# Side-chain substitutions in a minibinder against a dioxygenase beta subunit

The target was the beta subunit of a bacterial aromatic-ring-hydroxylating dioxygenase.

Target sequence: MSDLAIDTTPEQQRELERFYFHEARLLDNRQYQQWLALVAPEVEYIMPSRVNAMVDNRERGNEHMISVERELEGLGSQGSPIREEGYIHLMLRVERAFKINSWSENPPPRTRRIVGNVELMGSDGVERQVLSNFHLHYARPGSADFLYCGQRRDTLLATEEGLRIRRREVVLDYSDIEYPTLGLLF

Starting binder sequence: SEELEIAEVLVKYGREVIEKSEKGEEDPKKLVRVLAKAKKQEEFLKTKRFEALMEILTTRSDLSNKTIIEYLKKVLKVLEEAEKRLEREEQ

Backbone model:
Amino acid sequence: MSDLAIDTTPEQQRELERFYFHEARLLDNRQYQQWLALVAPEVEYIMPSRVNAMVDNRERGNEHMISVERELEGLGSQGSPIREEGYIHLMLRVERAFKINSWSENPPPRTRRIVGNVELMGSDGVERQVLSNFHLHYARPGSADFLYCGQRRDTLLATEEGLRIRRREVVLDYSDIEYPTLGLLF
Amino acid sequence: SEELEIAEVLVKYGREVIEKSEKGEEDPKKLVRVLAKAKKQEEFLKTKRFEALMEILTTRSDLSNKTIIEYLKKVLKVLEEAEKRLEREEQ
């Protein structure tokens, strides 16, 4: 996929932004079944692990020395991702959300997602490659707040009923993931 | 176990899609696509019966929705049997 964003009309840009704003609202309002309706049955949902890669001074002057991709594991054959899921695994996460744990998920956490920097990176008329950045504020009564920051690298499938997430790569800005992260949908 | 939880979700989802498809409210091919992906990801689904049924569902383009639903009902029975087997293994 090209590393250059392609030009969009205001209408094309608005369509993409409305999709992400709608998705964020569904998740923040805990409307998880409605969120699953935005997900394609063929979805690939991947969250690479992120390591604290050391910079080697012998590679001084080379852009690959500090590239973000050096820190990511599990997108190819190297390492394991934190999450590599299909539609049934996302359904399982939604089912688990309705099984309230009396001491860990009750009362439910409050979230607020801010999504921005939406860029169209490629399109063949059926599928679109789209980048978006997010900040997810997470608050549980009686606990410290968390802020999760990252990027989604999406393939969105055009259907008669709207856009669907066909593939999502979630790149978090942290290598040491706090436990609430594993239960979140990004 | 996570395998049992996945089996339970597949049975529940399969029943829902089949029921809605019989009413014309859902495309039964949606379930075929979910199961095709699940087959690649879940070892407990890699049995001769499940593979044979999925091959028919994924390679035949000439099937009516009615016929697809009938094959999916057979798949659902396989999933229910797998669910029961997994339950016994955890006792």
């Amino acid at each position: 996929m090209s590393d250059l964003a392609i030009d969009t009309t205001p209408e094309q840009q608005r369509e993409l932004e409305r999709f992400y704003f709608h998705e964020a609202r569904l998740l923040d309002n805990r409307q998880y079944q409605q969120w699953l309706a935005l997900v394609a049955p063929e979805v690939e949902y991947i969250m690479p692990s992120r390591v604290n890669a050391m910079v080697d001074n012998r590679e001084r002057g080379n852009e690959h020395m500090i590239s973000v991709e050096r820190e990511l594991e599990g997108l190819g054959s190297q390492g394991s991702p934190i999450r590599e899921e299909g539609y049934i695994h996302l359904m399982l996460r939604v089912e688990r959300a309705f099984k309230i744990n009396s001491w860990s998920e009750n009362p439910p956490p409050r979230t607020r997602r801010i999504v921005g920097n939406v860029e169209l990176m490629g399109s063949d008329g059926v599928e679109r490659q789209v980048l978006s950045n997010f900040h997810l504020h997470y608050a549980r009564p009686g606990s410290a707040d968390f802020l999760y920051c990252g990027q989604r690298r999406d393939t969105l499938l055009a259907t008669e009923e709207g856009l669907r997430i066909r593939r999502r790569e979630v790149v978090l800005d942290y290598s040491d993931i706090e436990y609430p992260t594993l239960g979140l949908l990004f | 176990s996570e395998e049992l939880e996945i089996a339970e979700v597949l049975v529940k989802y399969g029943r829902e899609v089949i029921e809605k498809s019989e009413k014309g409210e859902e495309d039964p091919k949606k379930l075929v696509r979910v199961l095709a992906k699940a087959k690649k990801q879940e070892e407990f689904l890699k049995t001769k019966r499940f593979e044979a049924l999925m091959e028919i569902l994924t390679t035949r383009s000439d099937l009516s929705n009615k016929t697809i639903i009938e094959y999916l009902k057979k798949v659902l029975k396989v999933l229910e049997e797998a669910e029961k087997r997994l339950e016994r293994e955890e006792q």

All complexes of target and binder were modeled, and the binding outcomes drawn from them are predictions rather than measurements.

## 1. E2Q, E5I and K12R

The first candidate altered three charged residues on binder helix 1. E2 and E5 lay against target L92, while E5 and K12 formed salt bridges with target R96 and E95, respectively. Predicted affinity fell sharply, and the starting design remained the incumbent. The candidate could not be placed reliably on the target. Losing the charge pair with R96 was a plausible cause, although the three effects could not be separated.

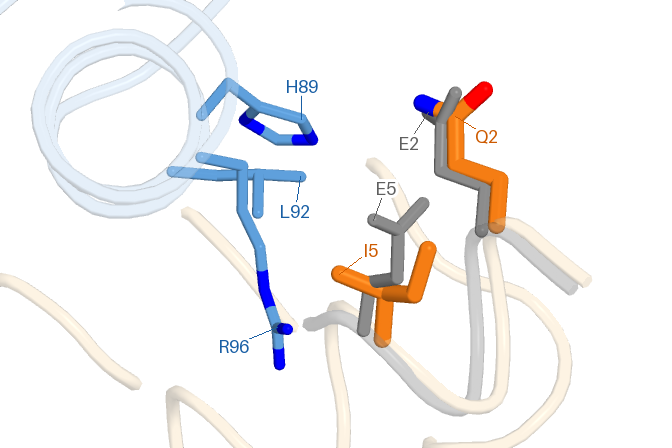
E5I and E2Q near target H89, L92 and R96, with old side chains in gray, new ones in orange and target residues in blue. Only one of the repeated predictions is pictured each time, with dashes for its possible hydrogen bonds; only those that persist from model to model count as bonds in the text.

## 2. V9M, K30V and V34F

V9M replaced a helix 1 valine resting against target M91, L92 and E95. On helix 2, K30V and V34F changed two neighbors of target P41, with V34 also reaching Y87. The combination was computed to be strongly unfavorable, and no trustworthy binding mode emerged. Both valines had given way to larger side chains, which may have crowded the interface.

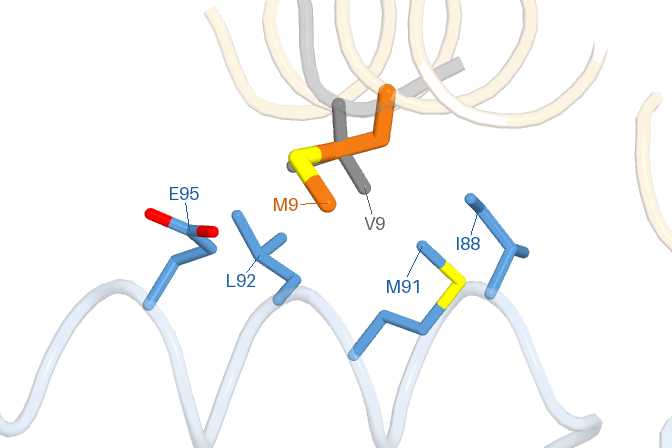
V9M beside target I88, M91, L92 and E95.

## 3. E5L, K30L and Q41V

This candidate made three polar positions hydrophobic. Binder E5 had contacted target L92 and R96, K30 had met P41, and Q41, on helix 2, had leaned on H89. The substitutions were expected to hurt severely. The modeled placement was too uncertain to interpret, but leucine cannot pair with an arginine as glutamate does, so the R96 salt bridge was again a suspect.

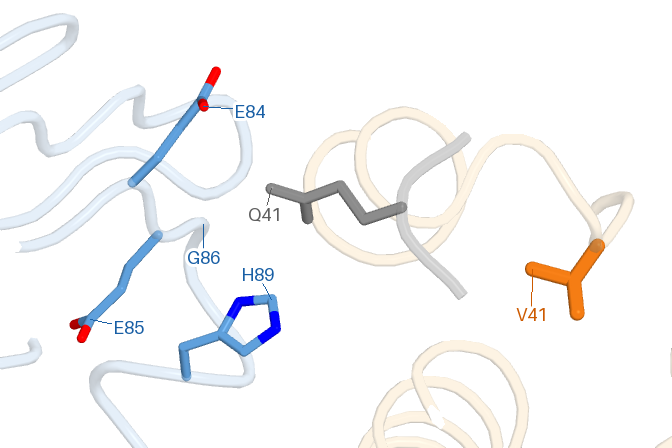
Q41V, overlaid on the earlier design's pose, with target E84, E85, G86 and H89.

## 4. L10A and K37R

L10A shortened a helix 1 leucine that sat against target I88, and K37R replaced a helix 2 lysine that grazed target E42, V43 and E44. Predicted affinity rose, making this candidate the incumbent.

Both new residues made only faint contact, A10 with I88 and R37 with E42 and V43. Elsewhere, binder I6 gained target H89, V34 gained I88, and Q41 exchanged its H89 contact for a hydrogen bond to the backbone of target G86. The smaller residue at position 10 may have let the helices settle differently, though neither substitution was tested alone.

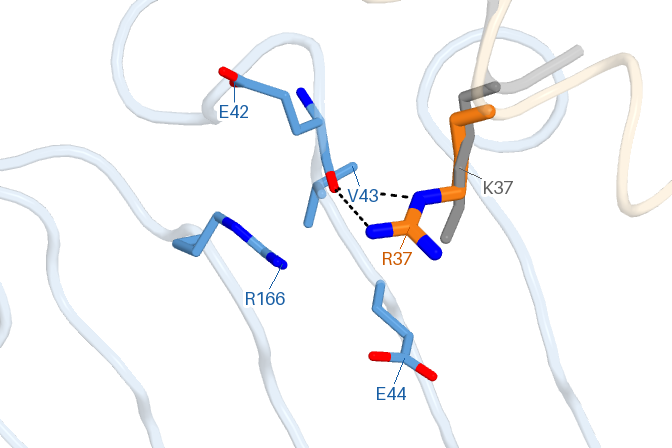
K37R with target E42, V43, E44 and R166.

## 5. E2L, E5F and V34R

In the new incumbent, E2 and E5 both paired with target R96, E5 also touched L92, and V34 nestled among target P41, Y87 and I88. Introducing E2L, E5F and V34R caused a large fall in predicted affinity. The binder adopted a different pose, in which none of the new residues kept a consistent contact. Removing both partners of R96 while placing a long, charged side chain in a hydrophobic patch probably undermined the earlier arrangement.

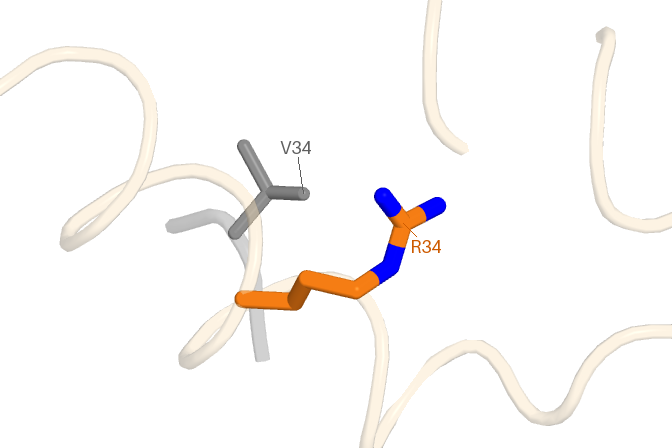
V34R, with the old binder overlaid on the new pose and no target residue near enough to draw.

## 6. I6T and A38S

I6T changed a helix 1 residue that spanned target I88, H89 and L92, while A38S changed a helix 2 residue just within reach of I88. The pair was computed to be unfavorable. T6 only brushed its three neighbors, although binder S38 and A10 now pressed on I88. Those gains apparently could not offset a smaller, more polar side chain at position 6.

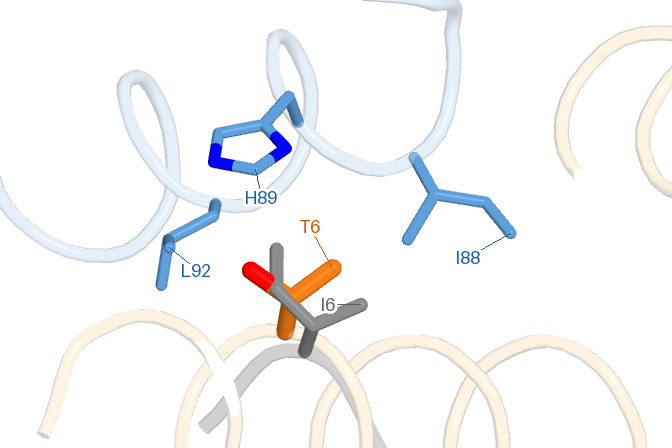
I6T facing target I88, H89 and L92.

## 7. V34A

The single substitution V34A trimmed the helix 2 valine that contacted target P41, Y87 and I88. It was expected to help and was carried into the incumbent. A34 retained P41 and Y87, but both it and binder I6 lost their packing against I88, so the contacts did not explain the gain. A preference for a small residue here would fit the poor predictions for the candidates carrying phenylalanine or arginine.

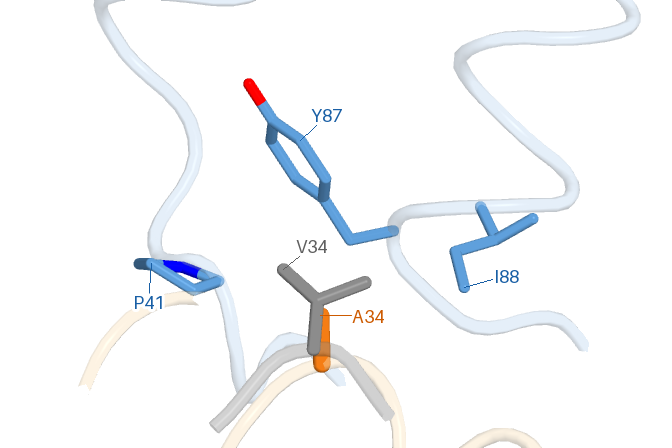
V34A among target P41, Y87 and I88.

## 8. I6L, V9I and R37Q

I6L and V9I varied the hydrophobic face of helix 1, where I6 touched target H89 and L92, and V9 touched I88, M91 and L92. R37Q removed an arginine that by now formed salt bridges with target E44 and E84. Predicted affinity hardly moved, and the incumbent stayed.

L6 added target I88 and I9 added E95. Q37, however, only skimmed the surface, and binder Q41 lost a hydrogen bond to the backbone of target E84. These changes either cancelled out or each mattered little.

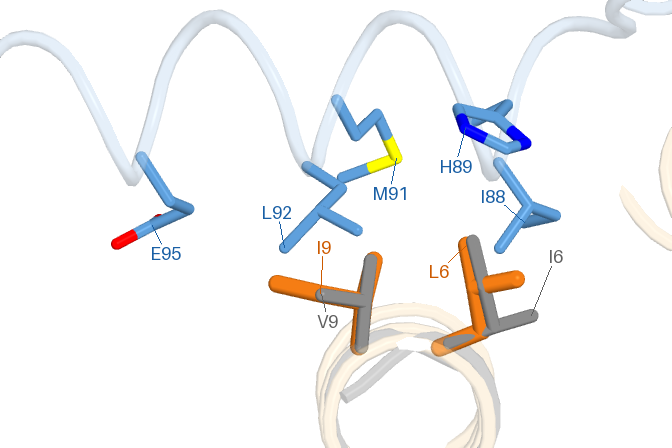
V9I and I6L against target I88, H89, M91, L92 and E95.

## 9. E5N and R33Y

E5N neutralized a glutamate that lay on target L92 and paired with R96 and K99. R33Y replaced the helix 2 partner of target E42. Together they were computed to be highly unfavorable.

N5 scarcely reached L92 and R96, and Y33 rested on P41 and E42 without a charge to offer. Binder E2 also lost R96, which E3 and L4 contacted instead, suggesting that helix 1 had shifted. The new contacts seemed poor replacements for the original salt bridges.

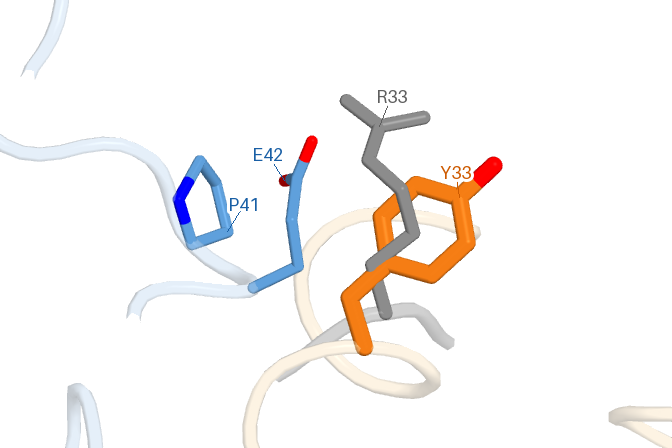
R33Y next to target P41 and E42.

## 10. R37Q

Here R37Q alone replaced the arginine paired with target E44 and E84. The computed effect was neutral, and the substitution was not retained. Q37 made only glancing contact with target E42, V43, E44 and G86, and binder Q41 again lost its bond to the E84 backbone. These salt bridges appeared dispensable, perhaps because their attraction barely repaid the cost of stripping water from the charges.

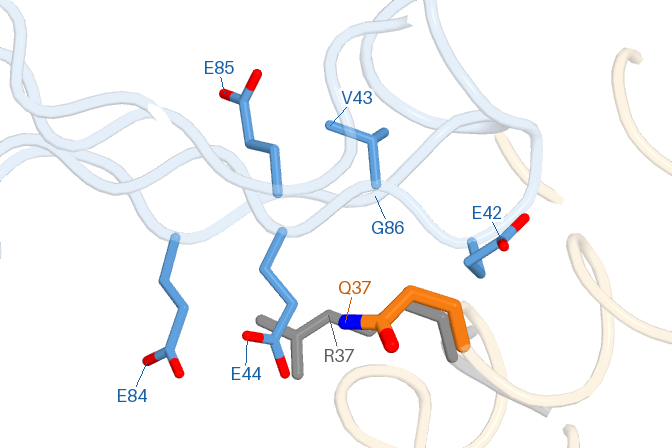
R37Q with target E42, V43, E44, E84, E85 and G86.

## 11. K12R

K12R exchanged the helix 1 lysine paired with target E95 for another basic residue. Predicted affinity held level, leaving the incumbent in place. R12 formed the same salt bridge, suggesting that either side chain served and that the first candidate's predicted loss owed more to its glutamate substitutions.

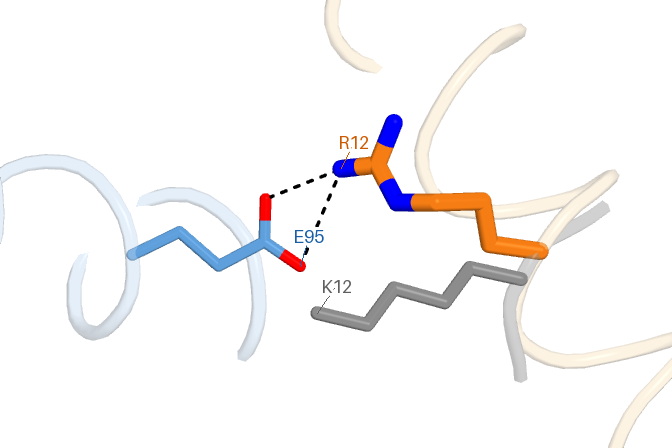
K12R opposite target E95.

## 12. I6A and R37K

I6A cut back the side chain lying on target H89 and L92, and R37K altered the partner of target E44 and E84. This candidate was expected to hurt binding.

A6 had only marginal contact with target I88 and L92. K37 kept the E44 salt bridge but lost E84 and approached the like charge of target R166. Since the arginine had seemed dispensable, reduced packing at position 6 was the likelier cause, though repulsion may have contributed.

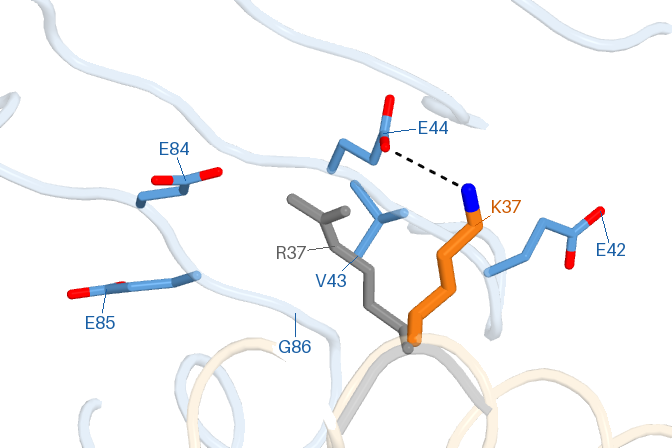
R37K with target E42, V43, E44, E84, E85 and G86.

## 13. E2D

E2D shortened a glutamate near the start of helix 1 that hydrogen-bonded to target H89 and paired with R96. It was expected neither to help nor to hurt, and was set aside. D2 kept the salt bridge but lost H89, while binder A34 lost target P41. The charge seemed to matter more than the reach to H89.

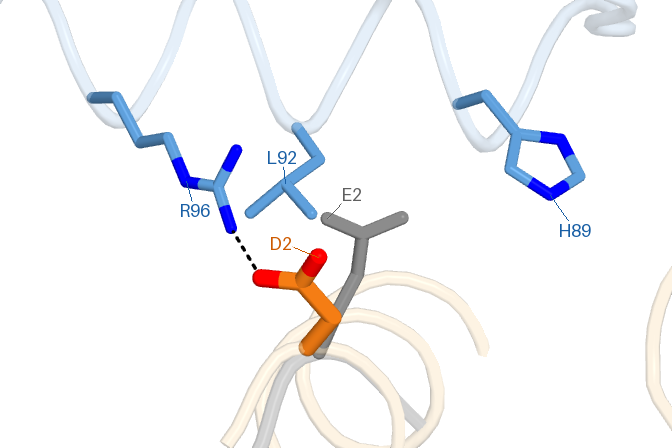
E2D near target H89, L92 and R96.

## 14. E5W and I6R

E5W replaced the glutamate contacting target L92, R96 and K99, and I6R replaced its neighbor on H89 and L92. Predicted affinity fell steeply, and the binder found no dependable position. Tryptophan removed an acid beside two basic target residues, while arginine brought charge to a largely hydrophobic surface. Either could have been responsible.

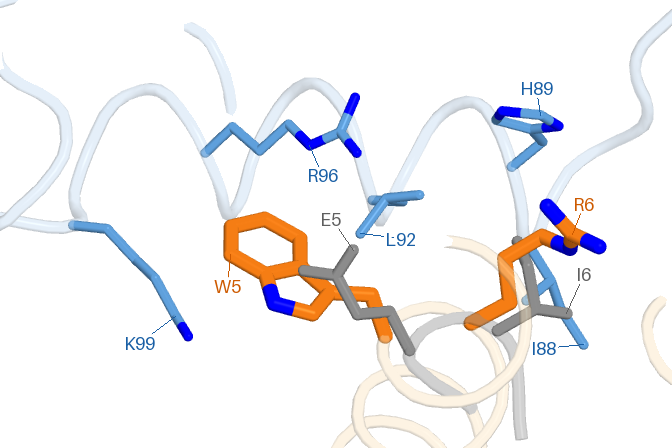
E5W and I6R with target I88, H89, L92, R96 and K99.

## 15. E5D and A10K

E5D shortened the partner of target R96 and K99 without changing its charge, and A10K enlarged an alanine lightly touching target I88. The result was computed to be very unfavorable, with no reliable complex to inspect. Lysine may not have fitted beside I88, or aspartate may have been too short to reproduce the glutamate's contacts.

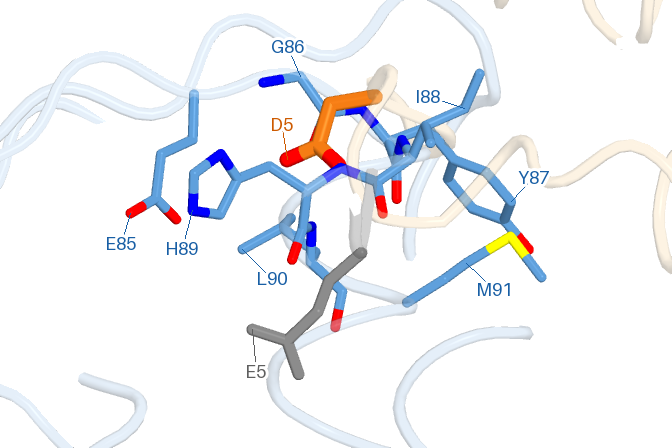
E5D, overlaid on the earlier design's pose, with target residues E85 through M91.

## 16. I6L, R37Q and Q41T

I6L and R37Q were combined with Q41T. In the incumbent, I6 touched target H89 and L92, R37 paired with E44 and E84, and Q41 lay against E85 while hydrogen-bonding to the backbones of E84 and G86. Predicted affinity rose, and the candidate became the incumbent.

L6 covered target I88, H89 and L92, Q37 rested on E44, and T41 met E84. Binder L35 also reached I88, and K40 formed a salt bridge with E44. Shorter side chains may have let helix 2 sit closer. The neutral eighth candidate pointed toward a role for Q41T, but it also carried V9I, so the gain could be assigned only to the combination.

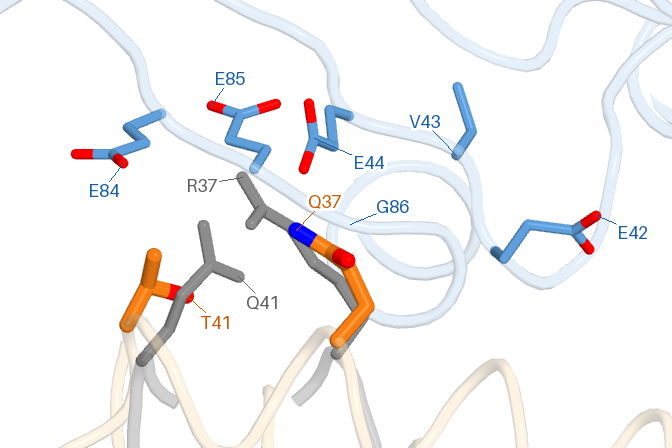
R37Q and Q41T with target E42, V43, E44, E84, E85 and G86.

## 17. V9I, K12R and E70A

V9I enlarged the valine on target I88, M91 and L92, K12R changed the partner of target E95, and E70A altered a helix 4 residue with no lasting target contact. Predicted affinity was essentially unchanged, so the incumbent stood. I9 added E95, R12 preserved the salt bridge, and A70 remained uninvolved. Any benefit may have been offset as binder E2 lost its hydrogen bond to target H89 and L35 lost I88.

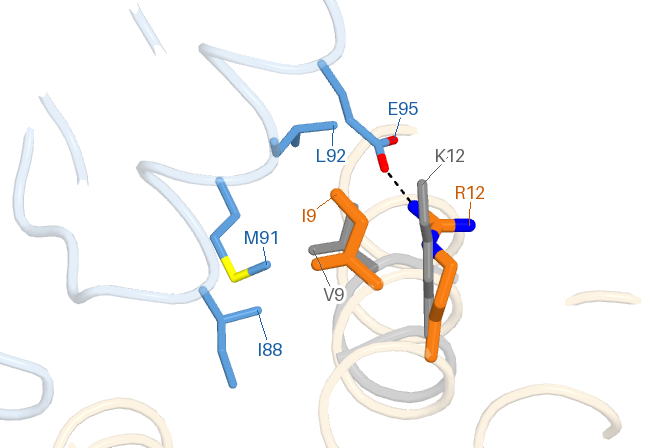
V9I and K12R beside target I88, M91, L92 and E95.

## The resulting design and the target's preferences

The sixteenth candidate was the best overall. It differed from the start by I6L, L10A, V34A, K37Q and Q41T, and had a confidently modeled interface and much higher predicted affinity.

Final binder sequence: SEELELAEVAVKYGREVIEKSEKGEEDPKKLVRALAQAKKTEEFLKTKRFEALMEILTTRSDLSNKTIIEYLKKVLKVLEEAEKRLEREEQ

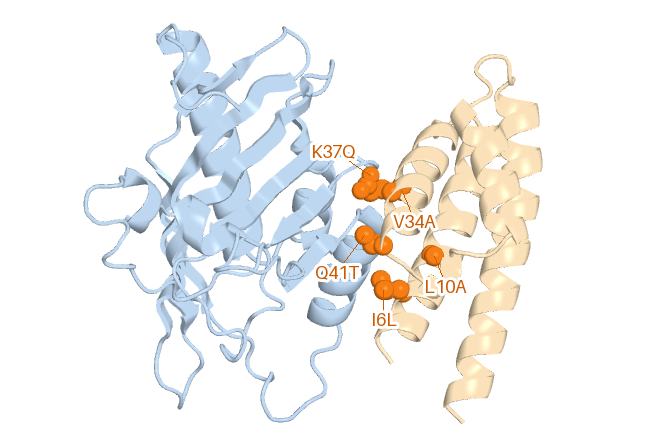
The final complex, with the target in pale blue, the binder in pale orange and side chains that differ from the start as orange spheres.

The predictions favored a hydrophobic face on binder helix 1 against target Y87, I88, H89, M91 and L92. It comprised leucine or isoleucine at position 6, valine or isoleucine at 9, and Y13, which was never varied. Complementary charges bordered this face: glutamate at 5 and either acid at 2 for target R96, and lysine or arginine at 12 for target E95.

Alanine was favored at binder positions 10 and 34, near target I88 and P41, although only the gain at 34 was isolated. Along helix 2, K30 rested on target P41, while R33 and K40 paired with E42 and E44. Neutral glutamine at 37 and threonine at 41 suited the acidic surface around target E44 and E84 when combined with L6.

The predictions argued against small or polar residues at binder position 6, and against bulky or charged ones at 10 and 34. Most consistently, they favored keeping E5: although it was never changed alone, every candidate that replaced it suffered a large fall in predicted affinity.